# Fitting a helical minibinder to a DUF1573 protein

Let's begin with one glutamine. It sits on a strand of our target, a DUF1573 domain-containing protein from Reichenbachiella, and makes hydrogen bonds with two separate helices of a 63-residue minibinder. All the structures and binding outcomes here are computed, not measured.

Here is the target: MKNVILALGLIVALSAFHMTKENSFVWAKTLHNYGQIKQGVPVSTSFDFVNDGDVPLLILSAKASCGCTVADYTKGEIKPGEKGHVRTTYNAAKTGSFQKSITVQPSVGAPVQLMIKGEVIQ

And here is the starting binder: GVEDLSEEELFRRVRAQMGRTYFRQNPEAKEFYDDMSEDDQYDYVQLMLDAYRSSGQLDAFLA

Here is the predicted structure of the unmutated complex.
């Protein structure tokens, strides 16, 4: 009985943890700081990941918090062990500091927010 | 239940749960969020709410 109780407790804890980590995307970074960039010169970065899970994954959407940011992402199934990316481009049209997010929705697992920041100077 | 909650109440619950879970596990995201303007913070939380809702995960996230 003690071993069954411990196993059931472990399964419940793993299941709760799996609800937040089951997307199995392991990201190389989730925040990119562009530092100071020139107004009107777009900048891009790639948010790379590995599917560290045991099922194929799709990126269903990658939505930015503003029209000043566009996201392009790996299409099609990303098999276990395969790599993918979300590439973001910031238009740098408005001067000053910026903090923007991109919300990535996978086919399985929790959404992830990717973050960019920097300061646009003339 | 989450289908009976107002949009405003859903927002408040998602923000609170992000504080208890997402930001705890992602301290860099917490720092990023804290430095944002109030309008950008609103958009940050709203995007997460929309993502959890559209994927059918909102009930589980708020549980």
């Amino acid at each position: 009985m003690k071993n069954v109780i411990l196993a059931l407790g472990l399964i419940v804890a793993l299941s709760a943890f799996h609800m937040t980590k089951e997307n199995s995307f392991v990201w190389a970074k989730t925040l990119h700081n562009y530092g100071q960039i020139k107004q009107g010169v777009p900048v891009s970065t790639s948010f790379d990941f590995v599917n560290d899970g045991d099922v194929p994954l799709l990126i269903l959407s990658a939505k930015a918090s503003c029209g000043c940011t566009v996201a392009d992402y790996t299409k099609g199934e990303i098999k276990p062990g395969e790599k993918g990316h979300v590439r973001t481009t910031y238009n740098a049209a408005k001067t000053g500091s910026f903090q923007k997010s991109i919300t990535v929705q996978p086919s399985v697992g929790a959404p992830v927010q990717l973050m960019i920041k920097g300061e646009v100077i003339q | 239940g989450v289908e009976d909650l107002s949009e405003e109440e859903l927002f408040r619950r998602v923000r609170a749960q992000m504080g208890r879970t997402y930001f705890r596990q992602n301290p860099e995201a917490k720092e990023f969020y804290d430095d944002m303007s109030e309008d950008d913070q609103y958009d940050y939380v709203q995007l997460m709410l929309d993502a959890y809702r559209s994927s059918g995960q909102l009930d589980a996230f708020l549980a």

That glutamine is Gln113. Along its strand lies the target's Met115, and the loop before it carries Pro111. Each variant mutates the best binder so far, which we'll call the incumbent.

## Helix 2 and the target's strands

We start with F32T and D35N. The binder's Phe32 lies against the target's Leu31, Gln99, Lys100, Met115 and Ile116, while Asp35 grazes Gln99. Versus the incumbent, this variant is probably the weaker binder. Asn35 meets Gln99, but Thr32 reaches only Gln99 and Met115. Losing the broad ring may be the cost, though the two mutations aren't separated.

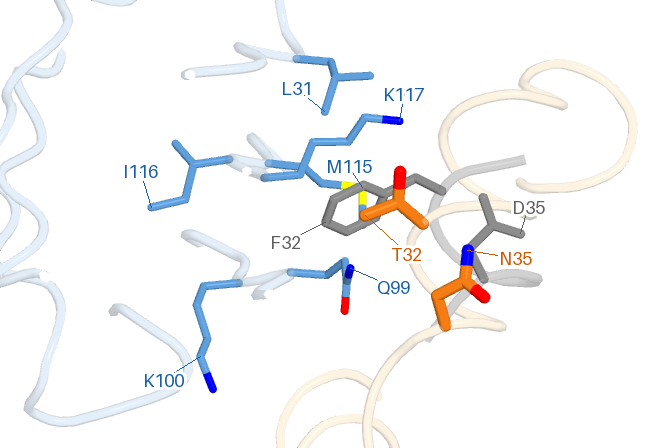
F32T and D35N near the target's Gln99 and Met115, with old side chains gray, new ones orange and target residues blue. These views use one predicted model apiece and draw its polar contacts as dashes; the description keeps to bonds found in a majority of the models.

Now F32M replaces the same ring, and A60S changes a helix 4 residue with no steady target contact. The predicted advantage goes to the incumbent. Met32 touches the target's Leu31, Gln99, Met115 and Lys117 but misses Lys100 and Ile116. A flexible chain may fill this patch less well than a flat ring.

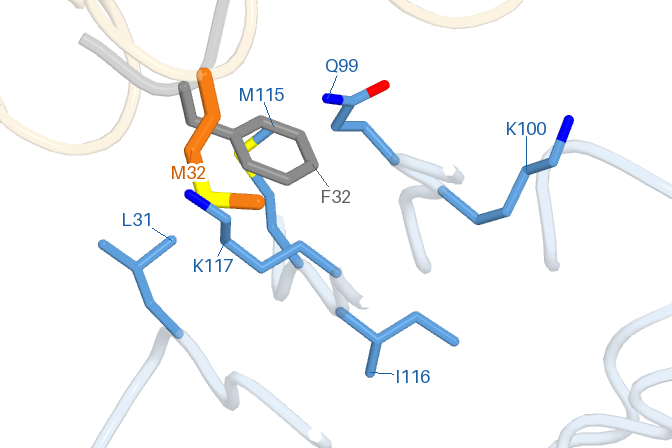
F32M among the target's Leu31, Met115 and Ile116.

Take Y22L with E28M. Tyr22, on helix 1, hydrogen-bonds to the target's Gln113 backbone, and Glu28 rests on the target's Leu31. The modelled grip loosens greatly. No reliable bound structure emerges, so we can only suspect the missing tyrosine hydroxyl.

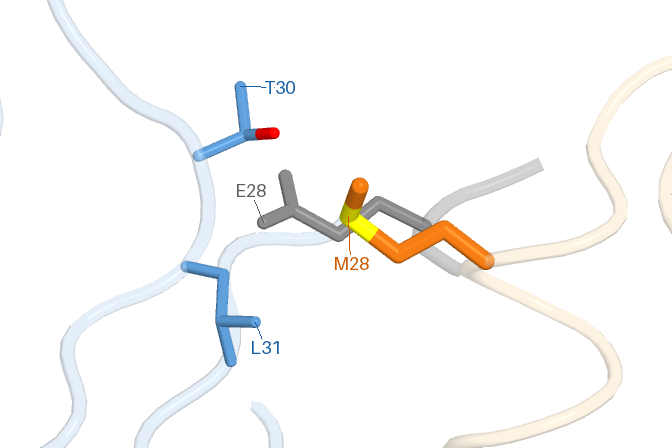
E28M beside the target's Thr30 and Leu31.

## Helix 3, from Gln113 to Pro111

Consider Y44F with F61Y. Tyr44 lies against the target's Ser101 and Gln113, bonding to the latter through both side chain and backbone; Phe61 has no lasting target contact. The prediction is a gain of affinity, and both mutations enter the incumbent. Phe44 keeps the backbone bond, gives up the other and adds contact with Met115. Since Tyr61 stays off the target, better nonpolar packing at 44 is the likelier explanation.

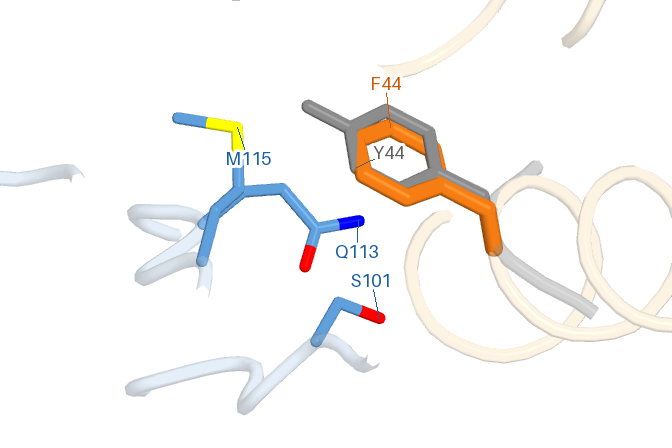
Y44F with the target's Ser101, Gln113 and Met115.

L47N and A51W change residues that touch the target's Ser65 and Pro111, respectively. This variant is predicted to be much the weaker binder. It can't be placed with confidence. Tryptophan may be too large for alanine's space, though the asparagine could also contribute.

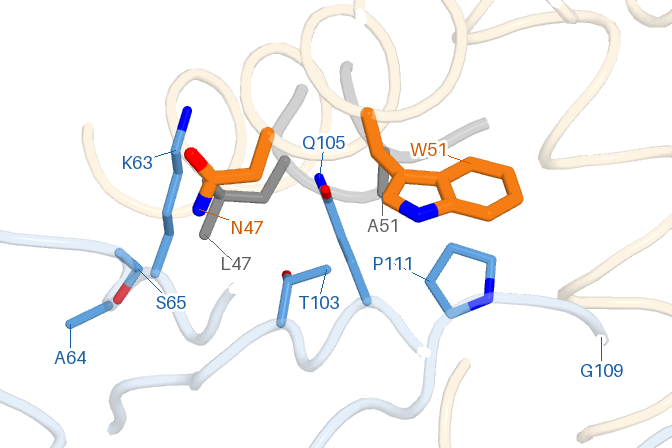
L47N and A51W near the target's Ser65, Thr103 and Pro111.

S55Q lengthens a serine that just brushes the target's Gln105. In computed binding, the incumbent has the advantage. Gln55 does settle against Gln105, but the binder's Gln57 loses its hydrogen bond to the target's Gly109 backbone, and Phe32 loses the incumbent's contact with target Lys117. Accommodating the longer chain may shift the binder.

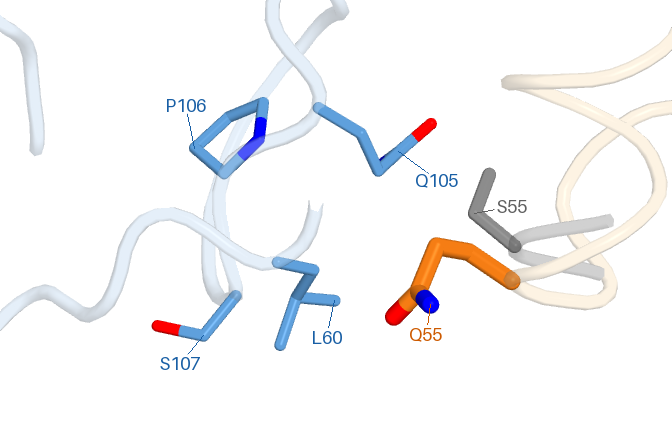
S55Q beside the target's Gln105 and Pro106.

F44I replaces the ring lying on the target's Ser101, Gln113 and Met115. The predicted grip loosens sharply. There is no trustworthy pose to inspect, but hydrophobicity alone seems insufficient: a branched isoleucine has neither the reach nor the flat face of phenylalanine.

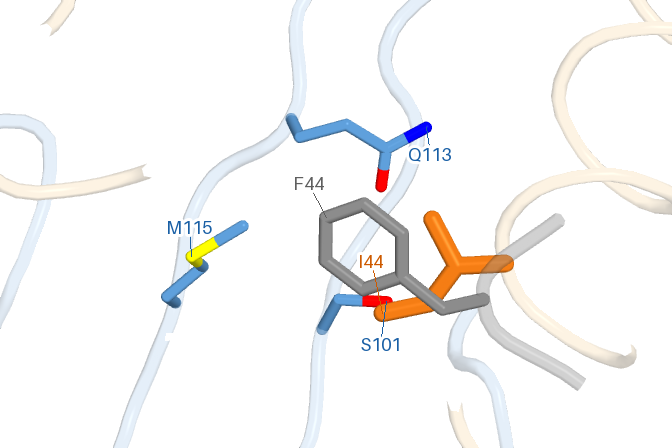
F44I with the target's Ser101, Gln113 and Met115.

F32L and Y52V replace two rings, one on the target's Leu31 and Met115 patch, the other on its Ala110 and Pro111. The computed outcome is a large loss of affinity. The binder finds no convincing position. Both replacements offer less packing surface, and we can't divide the blame.

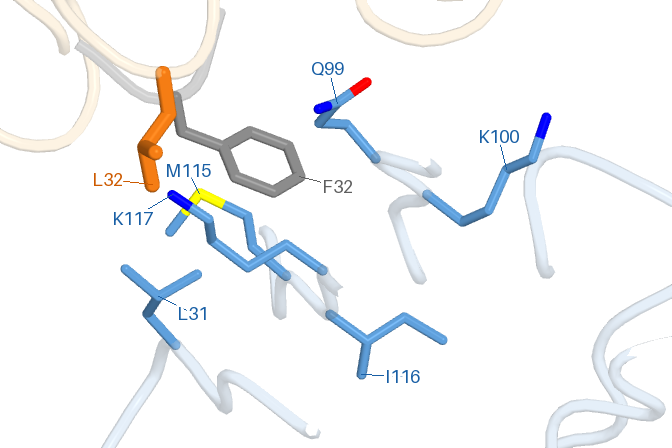
F32L, laid onto the earlier design's pose, near the target's Leu31 and Met115.

Y52H changes only the tyrosine on the target's Ala110 and Pro111. Against the incumbent, we expect this variant to be the weaker binder. His52 keeps Pro111 but lets go of Ala110, and Phe32 slips from target Lys117. The smaller, more polar ring probably covers this nonpolar loop less well.

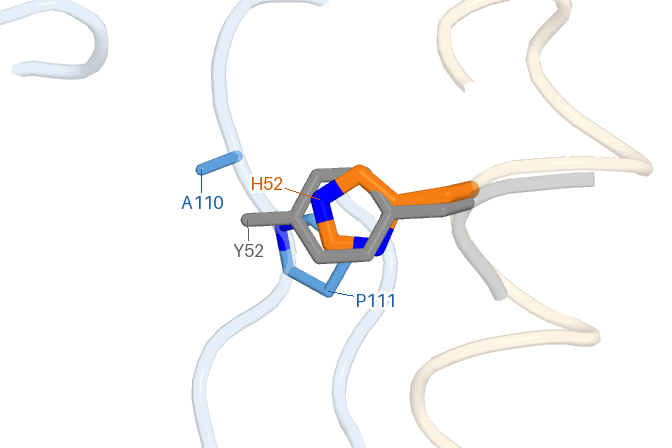
Y52H beside the target's Ala110 and Pro111.

A51H puts a ring where a methyl group meets the target's Pro111. The predicted advantage lies heavily with the incumbent. No dependable complex forms in the model. As with tryptophan here, crowding is a plausible cause.

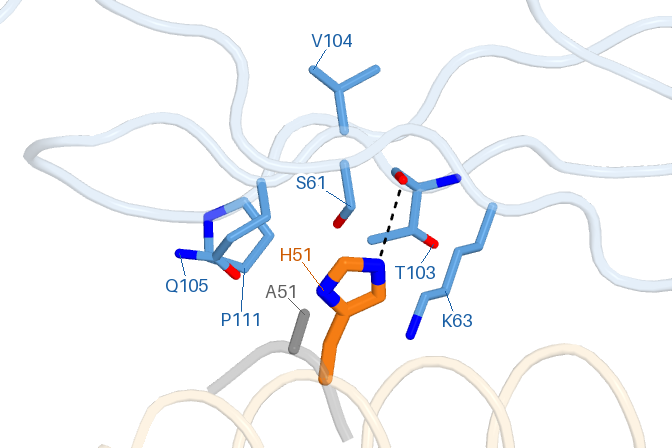
A51H near the target's Thr103, Gln105 and Pro111.

S55T adds a methyl group to the serine skimming the target's Gln105. The modelled grip neither tightens nor loosens appreciably, so serine stays. Thr55 rests on Gln105 without the losses seen with glutamine, perhaps because it is more compact.

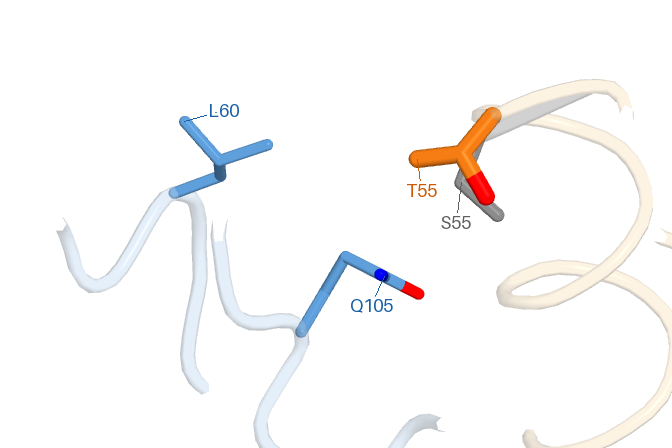
S55T with the target's Leu60 and Gln105.

Next come F32L and F44R, at the two rings that share the target's Met115. The prediction is a steep loss of affinity. The bound arrangement is uncertain, but removing both rings and bringing a charge toward methionine could well undermine the packing.

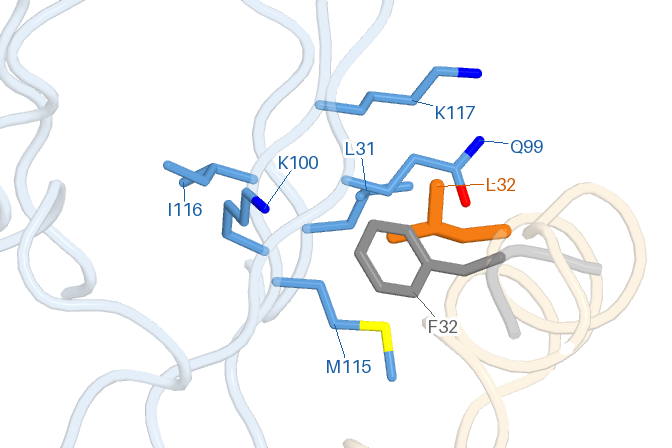
F32L among the target's Leu31, Gln99 and Met115.

## The target's Ser65 and Gly109 loops

D43E extends a helix 3 aspartate that scarcely reaches the target's Ser65. This variant is probably about as good a binder as the incumbent, which stays. Glu43 makes the same faint contact, so the extra carbon seems to find nothing useful.

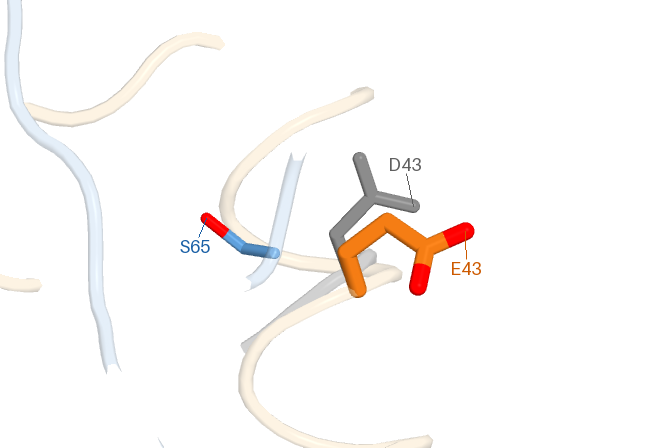
D43E beside the target's Ser65.

L47G removes the helix 3 side chain that leans on the target's Ser65. The predicted advantage goes to the variant by a wide margin, and it becomes the incumbent. Gly47 only grazes the target's Thr103, while the binder's Tyr22 regains the bond to the Gln113 backbone that we saw at the start. Glycine usually costs helix stability, and its own contacts don't explain the gain. Perhaps leucine's bulk keeps the helix from seating well.

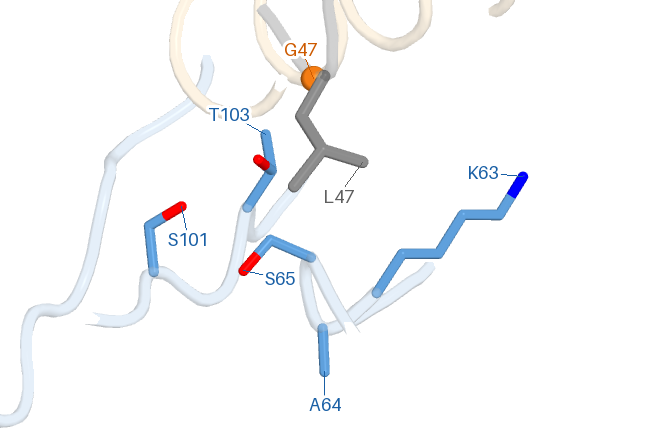
L47G near the target's Ser65, Ser101 and Thr103.

Q57T shortens the helix 4 glutamine that hydrogen-bonds to the target's Gly109 backbone. The computed grip holds about steady, and we keep glutamine. Thr57 has no steady partner, and the binder's Ser55 leaves target Gln105, suggesting that these contacts contribute little in this design.

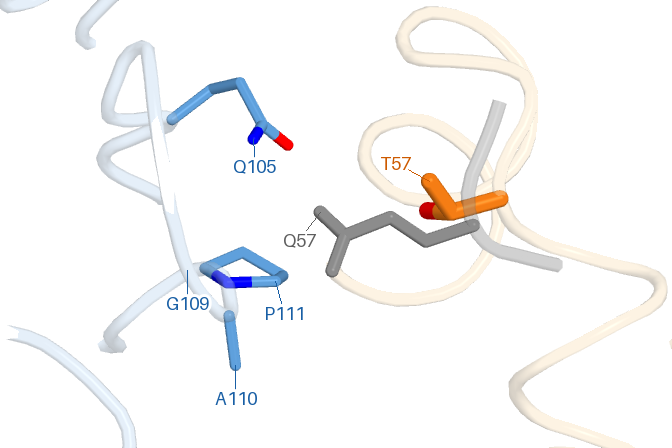
Q57T near the target's Gln105 and Gly109.

## Across the target's strand face

Now take F32Y with M36S. Phe32 spans the target's patch around Leu31 and Met115, and Met36, in a binder loop, touches target Gln99. The prediction is essentially no change in affinity, so neither is carried forward. Tyr32 keeps most of the packing and hydrogen-bonds to the backbones of the target's Lys100 and Ile116; Ser36 bonds to Gln99 through its own backbone. The new bonds may only repay the cost of shedding water and losing methionine's packing.

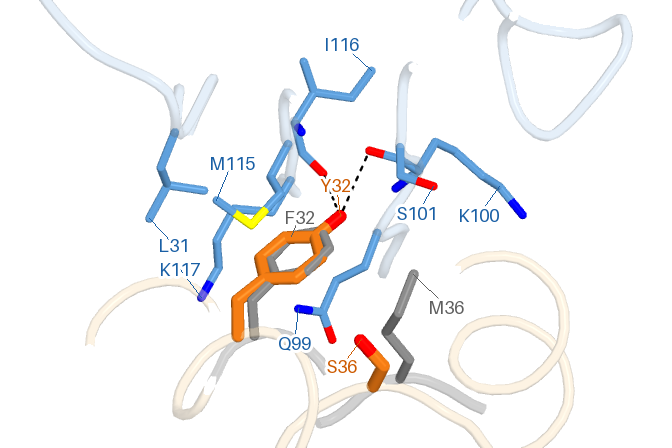
F32Y and M36S with the target's Gln99, Lys100 and Ile116.

M48G removes a helix 3 side chain lying across the target's Pro111 and Gln113. Versus the incumbent, this is probably a far weaker binder. Gly48 hardly reaches Gln113, the binder's Tyr22 stops packing there, and the contacts of helix 2 rearrange. Methionine appears to fill space that supports the wider interface, so the same substitution has opposite effects at neighboring positions.

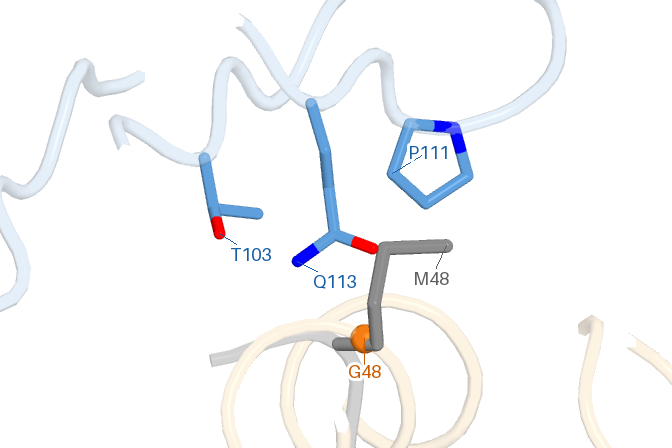
M48G near the target's Pro111 and Gln113.

D40R and F44I change an aspartate salt-bridged to the target's Lys100 and the ring on its Ser101, Gln113 and Met115. Predicted binding strongly favors the incumbent. Arg40 touches target Gln99 but brings a positive charge close to Lys100. Ile44 keeps the ring's partners, while helix 2 loses contacts. Repulsion probably hurts, but F44I alone fares very badly in the earlier incumbent, so we can't single out the charge.

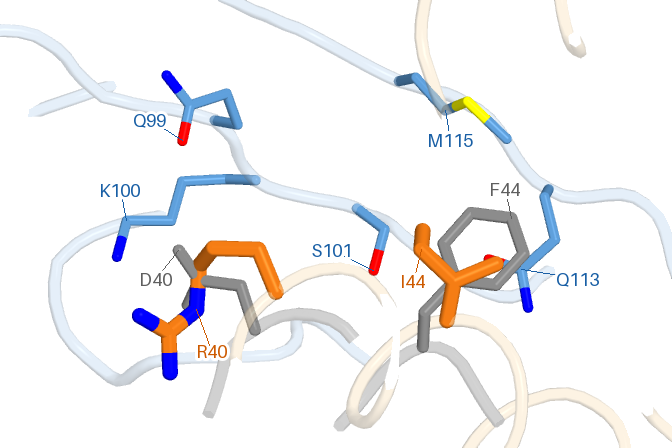
D40R and F44I with the target's Lys100, Gln113 and Met115.

## The whole interface

The best design carries Y44F, L47G and F61Y. Its interface is modelled with confidence, and it is predicted to bind far better than the start.

Here is its sequence: GVEDLSEEELFRRVRAQMGRTYFRQNPEAKEFYDDMSEDDQYDFVQGMLDAYRSSGQLDAYLA

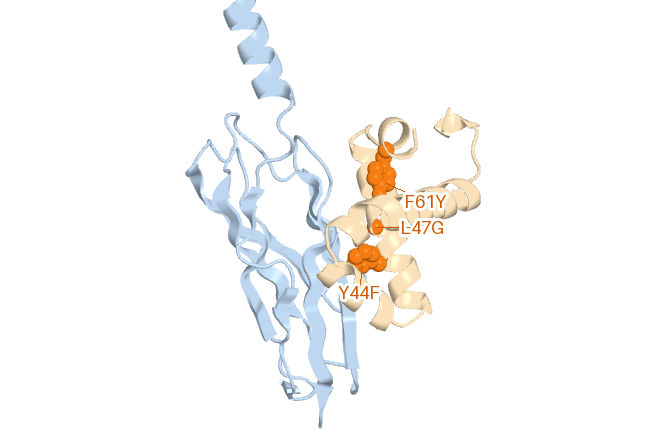
The final complex, with the target pale blue, the binder pale orange and side chains that differ from the start as orange spheres.

So what does this target want? The predictions favor aromatic rings at binder positions 32 and 44, around the target's Met115. Phenylalanine suits both, and tyrosine is tolerated at 32, at least alongside M36S. Around the target's Pro111, they favor a long nonpolar Met48, a small Ala51 and a broad Tyr52. At binder position 47, glycine does much better than leucine.

The binder's Tyr22, bonded to the target's Gln113 backbone, and its Asp40, paired with target Lys100, look worth keeping, although neither is mutated alone. Binder positions 43, 55 and 57 accept some modest polar substitutions without benefit. The predictions argue against nonaromatic residues at 32 or 44, stripping the side chain from 48, bulk at 51, a smaller residue at 52, glutamine at 55 and, more tentatively, a positive charge facing the target's Lys100.